Fitting a nanobody to a bacterial thiamine biosynthesis protein

This site on a bacterial thiamine biosynthesis protein poses a mixed chemical problem. Greasy side chains need covering, charged ones sit close by, and exposed backbone needs hydrogen-bond partners if water is pushed aside. Every structure and binding verdict here comes from computation, not experiment.

The target sequence: MRAIVVNGRAMPIPGGGCVADLVEALGHTGKRIAVELNGDIVPRGRYRDVALNAGDHIEIVIAVGGG

The starting nanobody: QVQLVESGGGSVQAGGSLRLSCAASGNISSIIMVGWFRQAPGKEREGVAALDIRRGSAYYADSVKGRFTVSLDNAKNTVYLQMNSLKPEDTALYYCAAWVISDLENSKILVISAYWGQGTQVTVSA

Predicted starting complex, target first:
């Protein structure tokens, strides 16, 4: 199994292997998040379409406001 | 802090089965993933199986697909690795690991921490 770096910590790529799978594994119900993959914003509507590859750098920030 | 204790390792003949356990304690409500890893002598540590805790989804290395199954017992806070049809090449020290998410000091920063067990030896003889 291959690893990604999420907020500076190496972890395994979650099952399914896309950004949506990572977001679901993180599990903060009711909170909005912003996701960057290798410096590029990933819009929420694209989470299921964007694959994760070994060595990818993901930054995740909790956005305040709006549910 | 999370503590992980593996058990269930041992010696078995090829074709046999073993079930490993990884008991978690401490601040376990924030665990998002548990994984099983192994390291054979002279080789790098490799991932074997992982379980997304929130989704209940499991995934496996190609070398163990169809033979190994990861599962969770929520009542016991224990993750299992059922290993069937064992082969000599499955011989290794098996570790469990957990990834924990937390909010650090303000609500906009997520921190991911990794915790590892001590390992349990699996030996498969021909």
């Amino acid at each position: 199994m291959r690893a990604i770096v999420v907020n500076g910590r190496a972890m395994p790529i979650p099952g399914g292997g896309c950004v949506a799978d990572l977001v679901e594994a993180l599990g903060h119900t009711g909170k909005r998040i912003a996701v960057e993959l290798n410096g590029d914003i990933v819009p929420r509507g694209r989470y299921r379409d964007v694959a994760l590859n070994a060595g990818d750098h993901i930054e995740i920030v909790i956005a305040v406001g709006g549910g | 802090q999370v503590q992980l204790v593996e058990s269930g390792g041992g010696s078995v003949q090829a074709g046999g089965s073993l079930r490993l356990s990884c008991a978690a304690s401490g601040n376990i409500s924030s665990i998002i993933m548990v994984g099983w890893f192994r390291q054979a002598p002279g080789k790098e540590r490799e991932g074997v199986a992982a379980l997304d805790i929130r989704r209940g989804s499991a995934y496996y290395a190609d070398s163990v697909k169809g033979r190994f199954t990861v599962s969770l017992d929520n009542a016991k806070n224990t993750v299992y690795l059922q290993m069937n049809s064992l082969k000599p090449e499955d011989t290794a020290l098996y570790y469990c690991a957990a990834w924990v998410i937390s909010d650090l000091e303000n609500s906009k920063i997520l921190v991911i921490s990794a915790y590892w067990g001590q390992g349990t030896q699996v030996t498969v003889s021909a």

Numbering runs sequentially along each chain rather than following an antibody scheme. Mutations are always in the nanobody, and each design is compared with the parent sequence, the best one so far.

What does R55→K do in CDR2? The arginine forms salt bridges with target D21 and E24 and hydrogen-bonds to the G15 backbone. Prediction: harmless, and the parent sequence stays. Lysine keeps only the E24 pairing, suggesting that the other links add little.

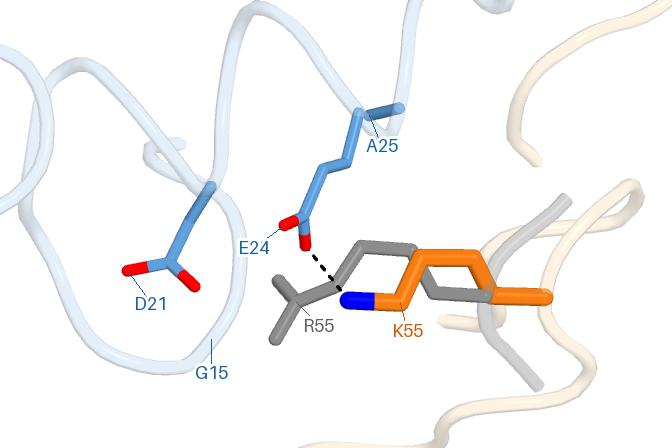
R55→K near target G15, D21 and E24, with the old side chain gray, the new one orange and target residues blue. Each close-up shows one of several predicted models, with close polar atoms joined by dashes; some don't hold up in repeat predictions, and the text doesn't count them.

How does I112→V fare in CDR3? The isoleucine rests against target V6 and R9, and its backbone hydrogen-bonds to R9. Prediction: it underperforms in silico. No reliable pose emerges, so it is unclear how losing one carbon matters.

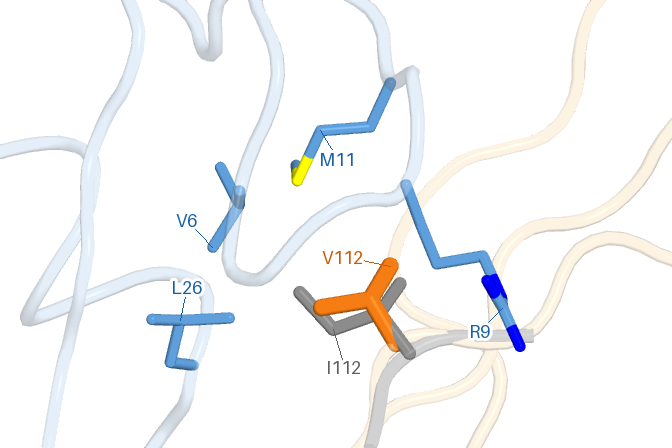
I112→V near target V6, R9 and M11.

What about D103→L? This CDR3 aspartate pairs with target K31 and touches I62. Prediction: no real change, so the aspartate stays. Leucine only grazes both residues, and a few contacts elsewhere fade. The salt bridge seems dispensable here.

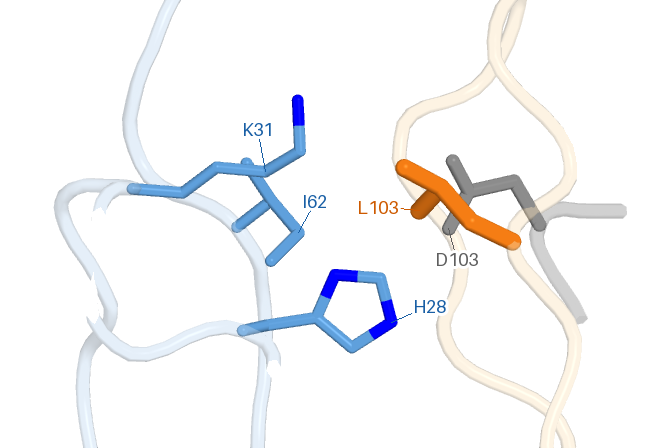
D103→L near target H28, K31 and I62.

What follows from D52→V in CDR2? The aspartate lies against target A25. Prediction: a gain, and this becomes the parent sequence. Valine touches both A25 and P14, nonpolar neighbors that probably suit it better than a charge. Nanobody R55 meanwhile lets go of target G15 and D21.

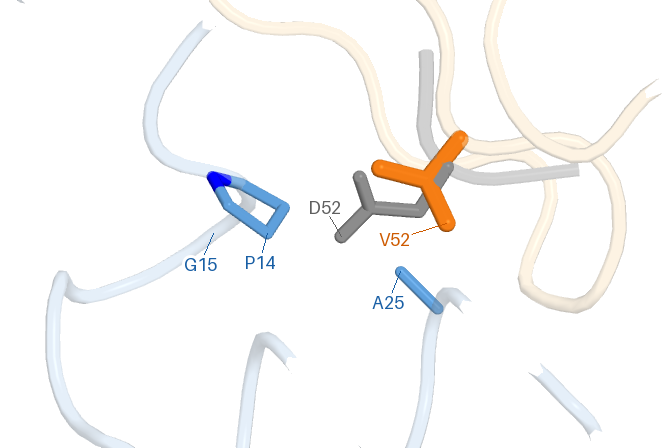
D52→V near target P14, G15 and A25.

How does I112→Y play out, putting a ring where isoleucine meets target V6 and R9? Prediction: a large loss. The complex cannot be modelled with confidence; tyrosine may be too bulky for this spot.

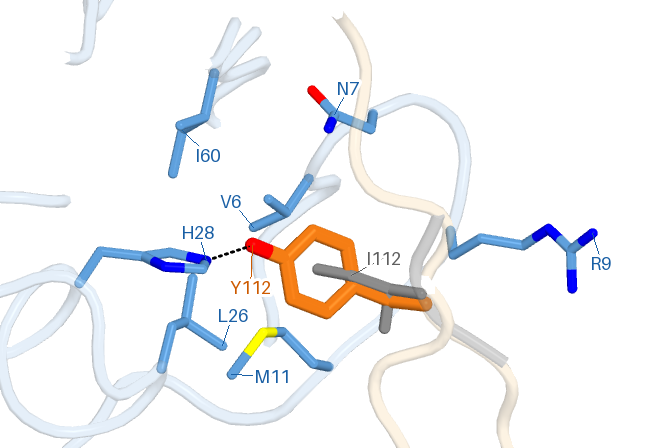
I112→Y near target V6, R9, M11 and L26.

What happens with Y59→P and L110→E together? Y59 in CDR2 touches target G15. L110 in CDR3 nestles against target H28, I60 and I62, with a backbone hydrogen bond to N7. Prediction: the pair is harmful. Proline only brushes M1 and I13. Glutamate keeps the N7 bond and adds one to H28 but leaves I60, and nanobody D103 loses its salt bridge. Reduced nonpolar contact is a plausible cause, though either mutation could be responsible.

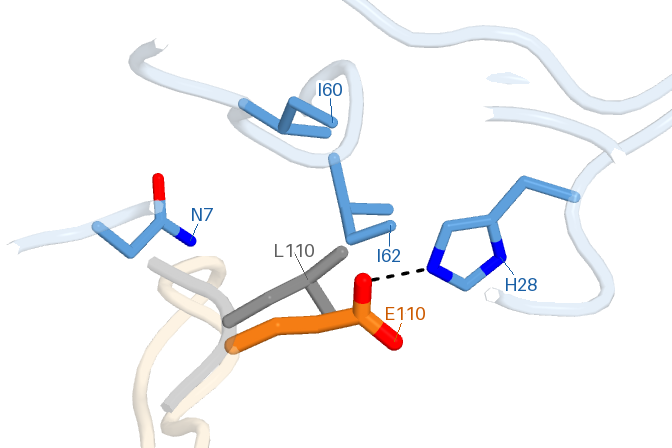
L110→E near target N7, H28, I60 and I62.

And R54→N with L110→N? R54 in CDR2 touches target G27, while L110 covers H28, I60 and I62. Prediction: binding is sharply diminished. There is no dependable pose, and the two effects cannot be separated.

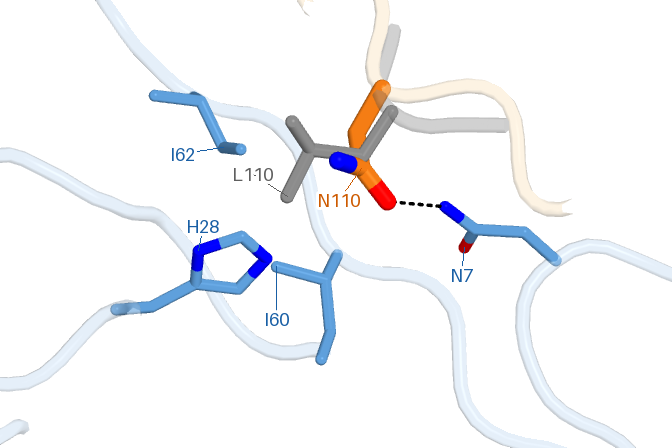
L110→N near target N7, H28, I60 and I62.

What comes of combining R55→H with I112→Y? R55 pairs with target E24, and I112 sits against V6 and R9. Prediction: the design badly underperforms in silico. Its placement is uncertain, and since I112→Y alone does similar damage, histidine need not be to blame.

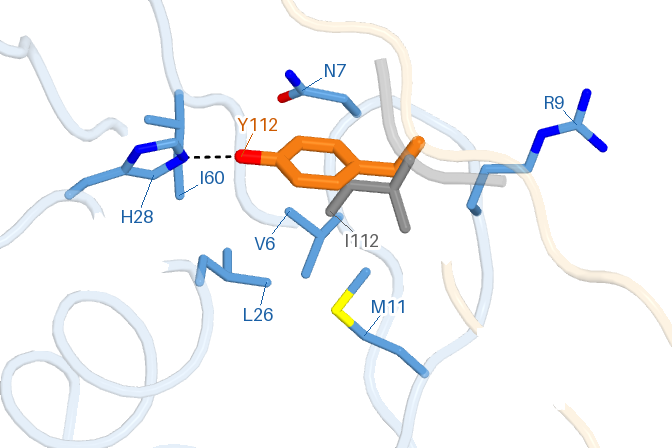
I112→Y near target V6, N7, R9 and L26.

What is the effect of I101→Y? This CDR3 isoleucine leans on target L26. Prediction: reduced affinity. Tyrosine gives up L26 for a glancing touch on I62, and nanobody L110 loses target H28. A compact aliphatic side chain seems to fit better.

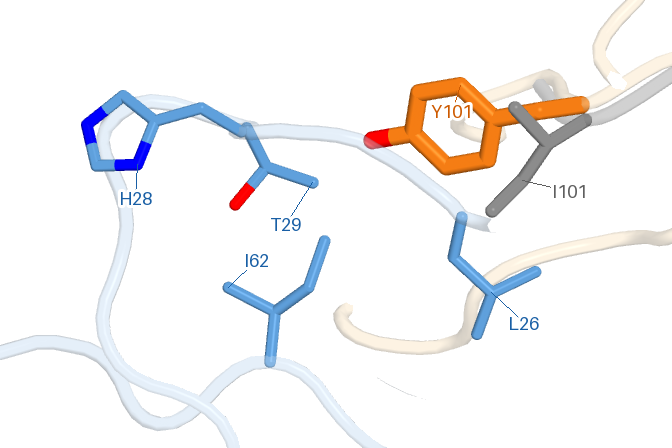
I101→Y near target L26, H28 and I62.

How about R55→F, which removes the charge that pairs with target E24? Prediction: harmless, though not carried forward. Phenylalanine still lies against E24 without a salt bridge, so positive charge appears optional here.

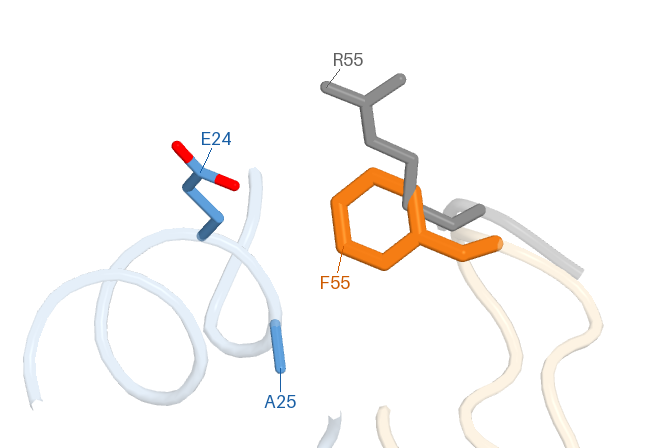
R55→F near target E24 and A25.

Where does W99→I lead? This CDR3 tryptophan covers target M11 and P12 and hydrogen-bonds to the A10 backbone. Prediction: a steep loss. No trustworthy pose is found, but isoleucine offers neither a broad ring nor a side-chain hydrogen-bond donor, and both may matter.

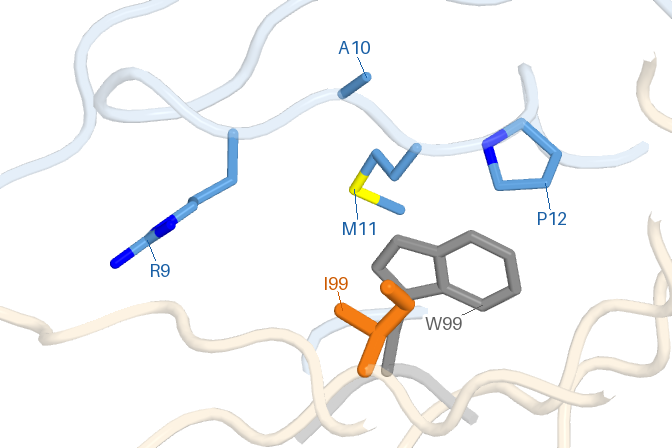
W99→I near target A10, M11 and P12.

What if W99→I comes with I109→L? W99 meets target A10, M11 and P12, whereas I109 in CDR3 has no steady target contact. Prediction: very harmful. The pose is again unresolved, and losing the tryptophan is probably explanation enough.

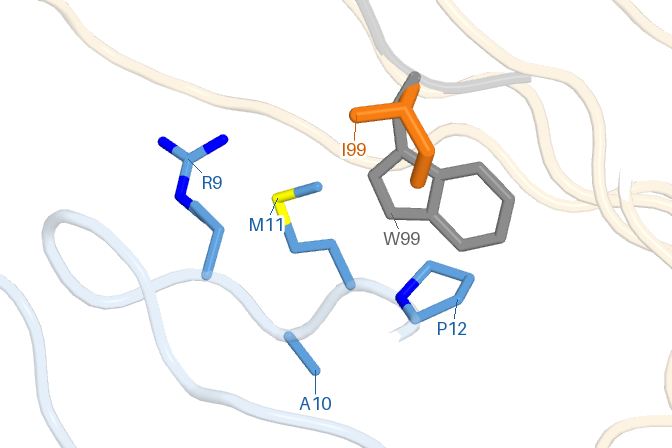
W99→I near target R9, A10, M11 and P12.

How do R54→K and W99→Y fare together? R54 touches target G27, and W99 lies along A10, M11 and P12. Prediction: they underperform in silico. Tyrosine preserves the A10 hydrogen bond and the ring contacts, while lysine merely skims T29. Nanobody F37 reaches target P12, but V52 loses P14. The loss is milder than with W99→I, consistent with a hydrogen-bonding ring being useful, though neither mutation is isolated.

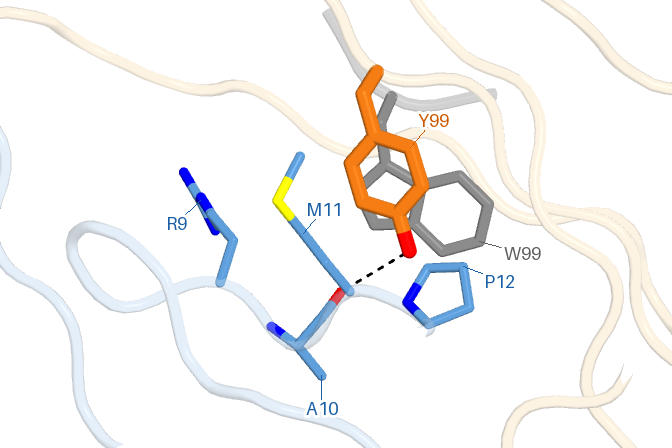
W99→Y near target A10, M11 and P12.

What do Y59→L and K108→R bring? Y59 touches target G15. K108 in CDR3 touches V64 and forms a backbone-to-backbone hydrogen bond with I62. Prediction: a boost to binding, and both join the parent sequence. Leucine adds contact with P14, and arginine keeps the backbone bond while also lying against I62. Extra nonpolar contact may explain the gain, but the credit cannot be divided.

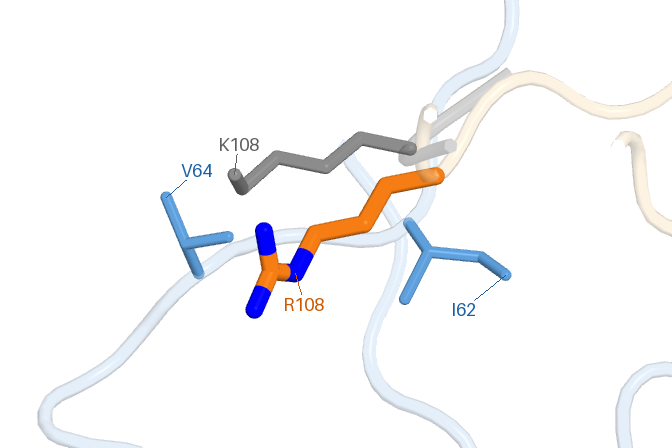
K108→R near target I62 and V64.

What about D103→F with L110→N? D103 pairs with target K31, and L110 covers H28, I60 and I62. Prediction: a large loss. Phenylalanine trades the salt bridge for contact with I62. Asparagine keeps the N7 bond and hydrogen-bonds to H28 but abandons I60, while nanobody R108 loses its backbone bond to target I62. Every design with a polar residue at 110 underperforms, which points to a need for nonpolar cover, although each carries a second mutation.

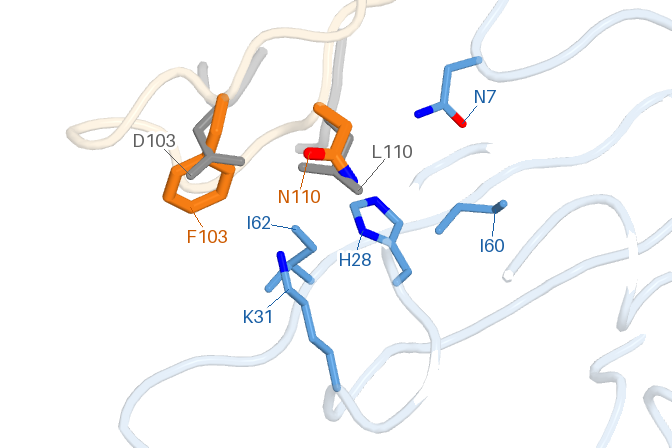
D103→F and L110→N near target N7, H28, K31, I60 and I62.

What results from D103→K plus I112→Y? The aspartate pairs with target K31, and the isoleucine contacts V6 and R9. Prediction: greatly reduced affinity. The model settles on no convincing arrangement. Lysine might repel K31, but the tyrosine alone could account for the result.

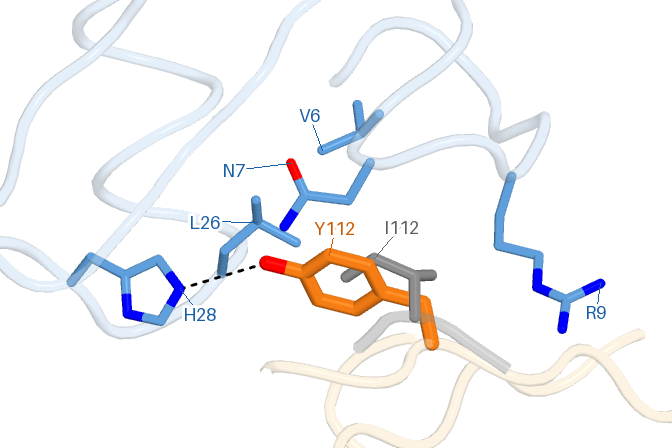
I112→Y near target V6, R9, L26 and H28.

How does I112→V behave in the current parent sequence, where isoleucine still meets target V6 and R9? Prediction: diminished binding. Valine keeps the same partners and the backbone bond, and nanobody R54 gains a hydrogen bond to the target E24 backbone. These contacts do not explain the loss; perhaps valine fills the space less snugly.

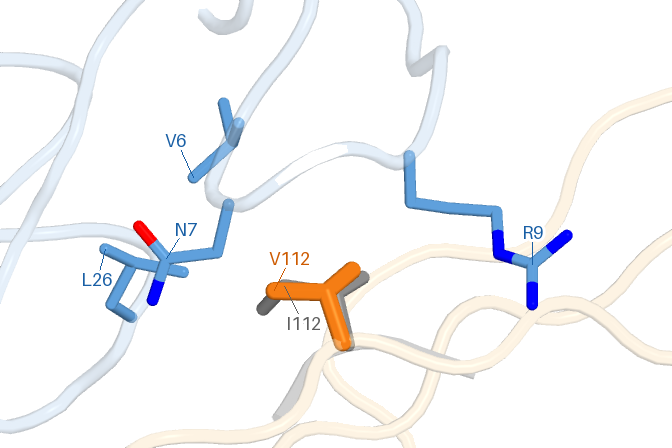
I112→V near target V6, N7 and R9.

What does A114→L do? This CDR3 alanine only just reaches target R9. Prediction: helpful, and the mutation is kept. Leucine settles against R9, probably using the nonpolar stretch of the arginine side chain, although nanobody L59 loses touch with target G15.

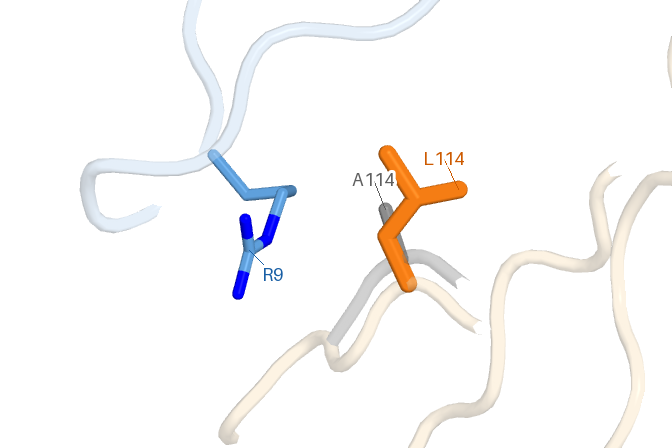
A114→L beside target R9.

The best design carries D52→V, Y59→L, K108→R and A114→L. It far outperforms the starting nanobody in silico, and its interface is modelled with confidence.

Its sequence: QVQLVESGGGSVQAGGSLRLSCAASGNISSIIMVGWFRQAPGKEREGVAALVIRRGSALYADSVKGRFTVSLDNAKNTVYLQMNSLKPEDTALYYCAAWVISDLENSRILVISLYWGQGTQVTVSA

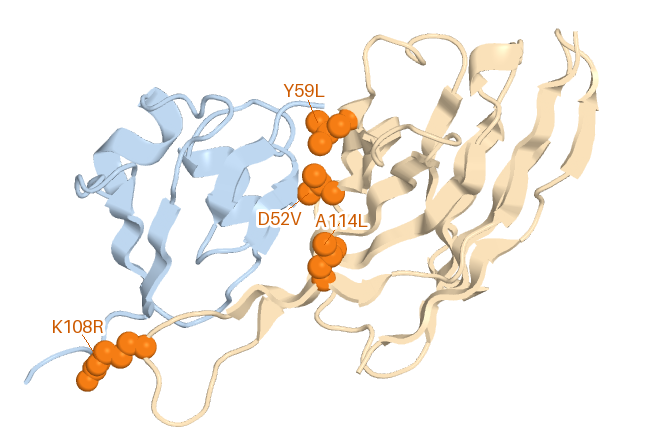
The final complex, with the target pale blue, the nanobody pale orange and side chains that differ from the start as orange spheres.

For this target, the predictions favor a CDR3 that combines close nonpolar packing with hydrogen bonds along the target's strands. They favor tryptophan at nanobody position 99, covering target M11 and P12 while bonding to A10, and isoleucine at 112 against V6 and R9, where both smaller and bulkier replacements lose ground. Isoleucine at 101 suits target L26, and leucine at 114 suits R9. With less certainty, they favor leucine at 110 over target I60 and I62, and arginine at 108 with its backbone bonded to I62.

In CDR2, the predictions favor nonpolar side chains near target P14: valine at 52 and, tested only alongside K108→R, leucine at 59. The salt bridges from nanobody positions 55 and 103 appear individually expendable. The changes to avoid are removing the ring at 99, placing tyrosine at 101 or 112, shortening 112 and, probably, making 110 polar.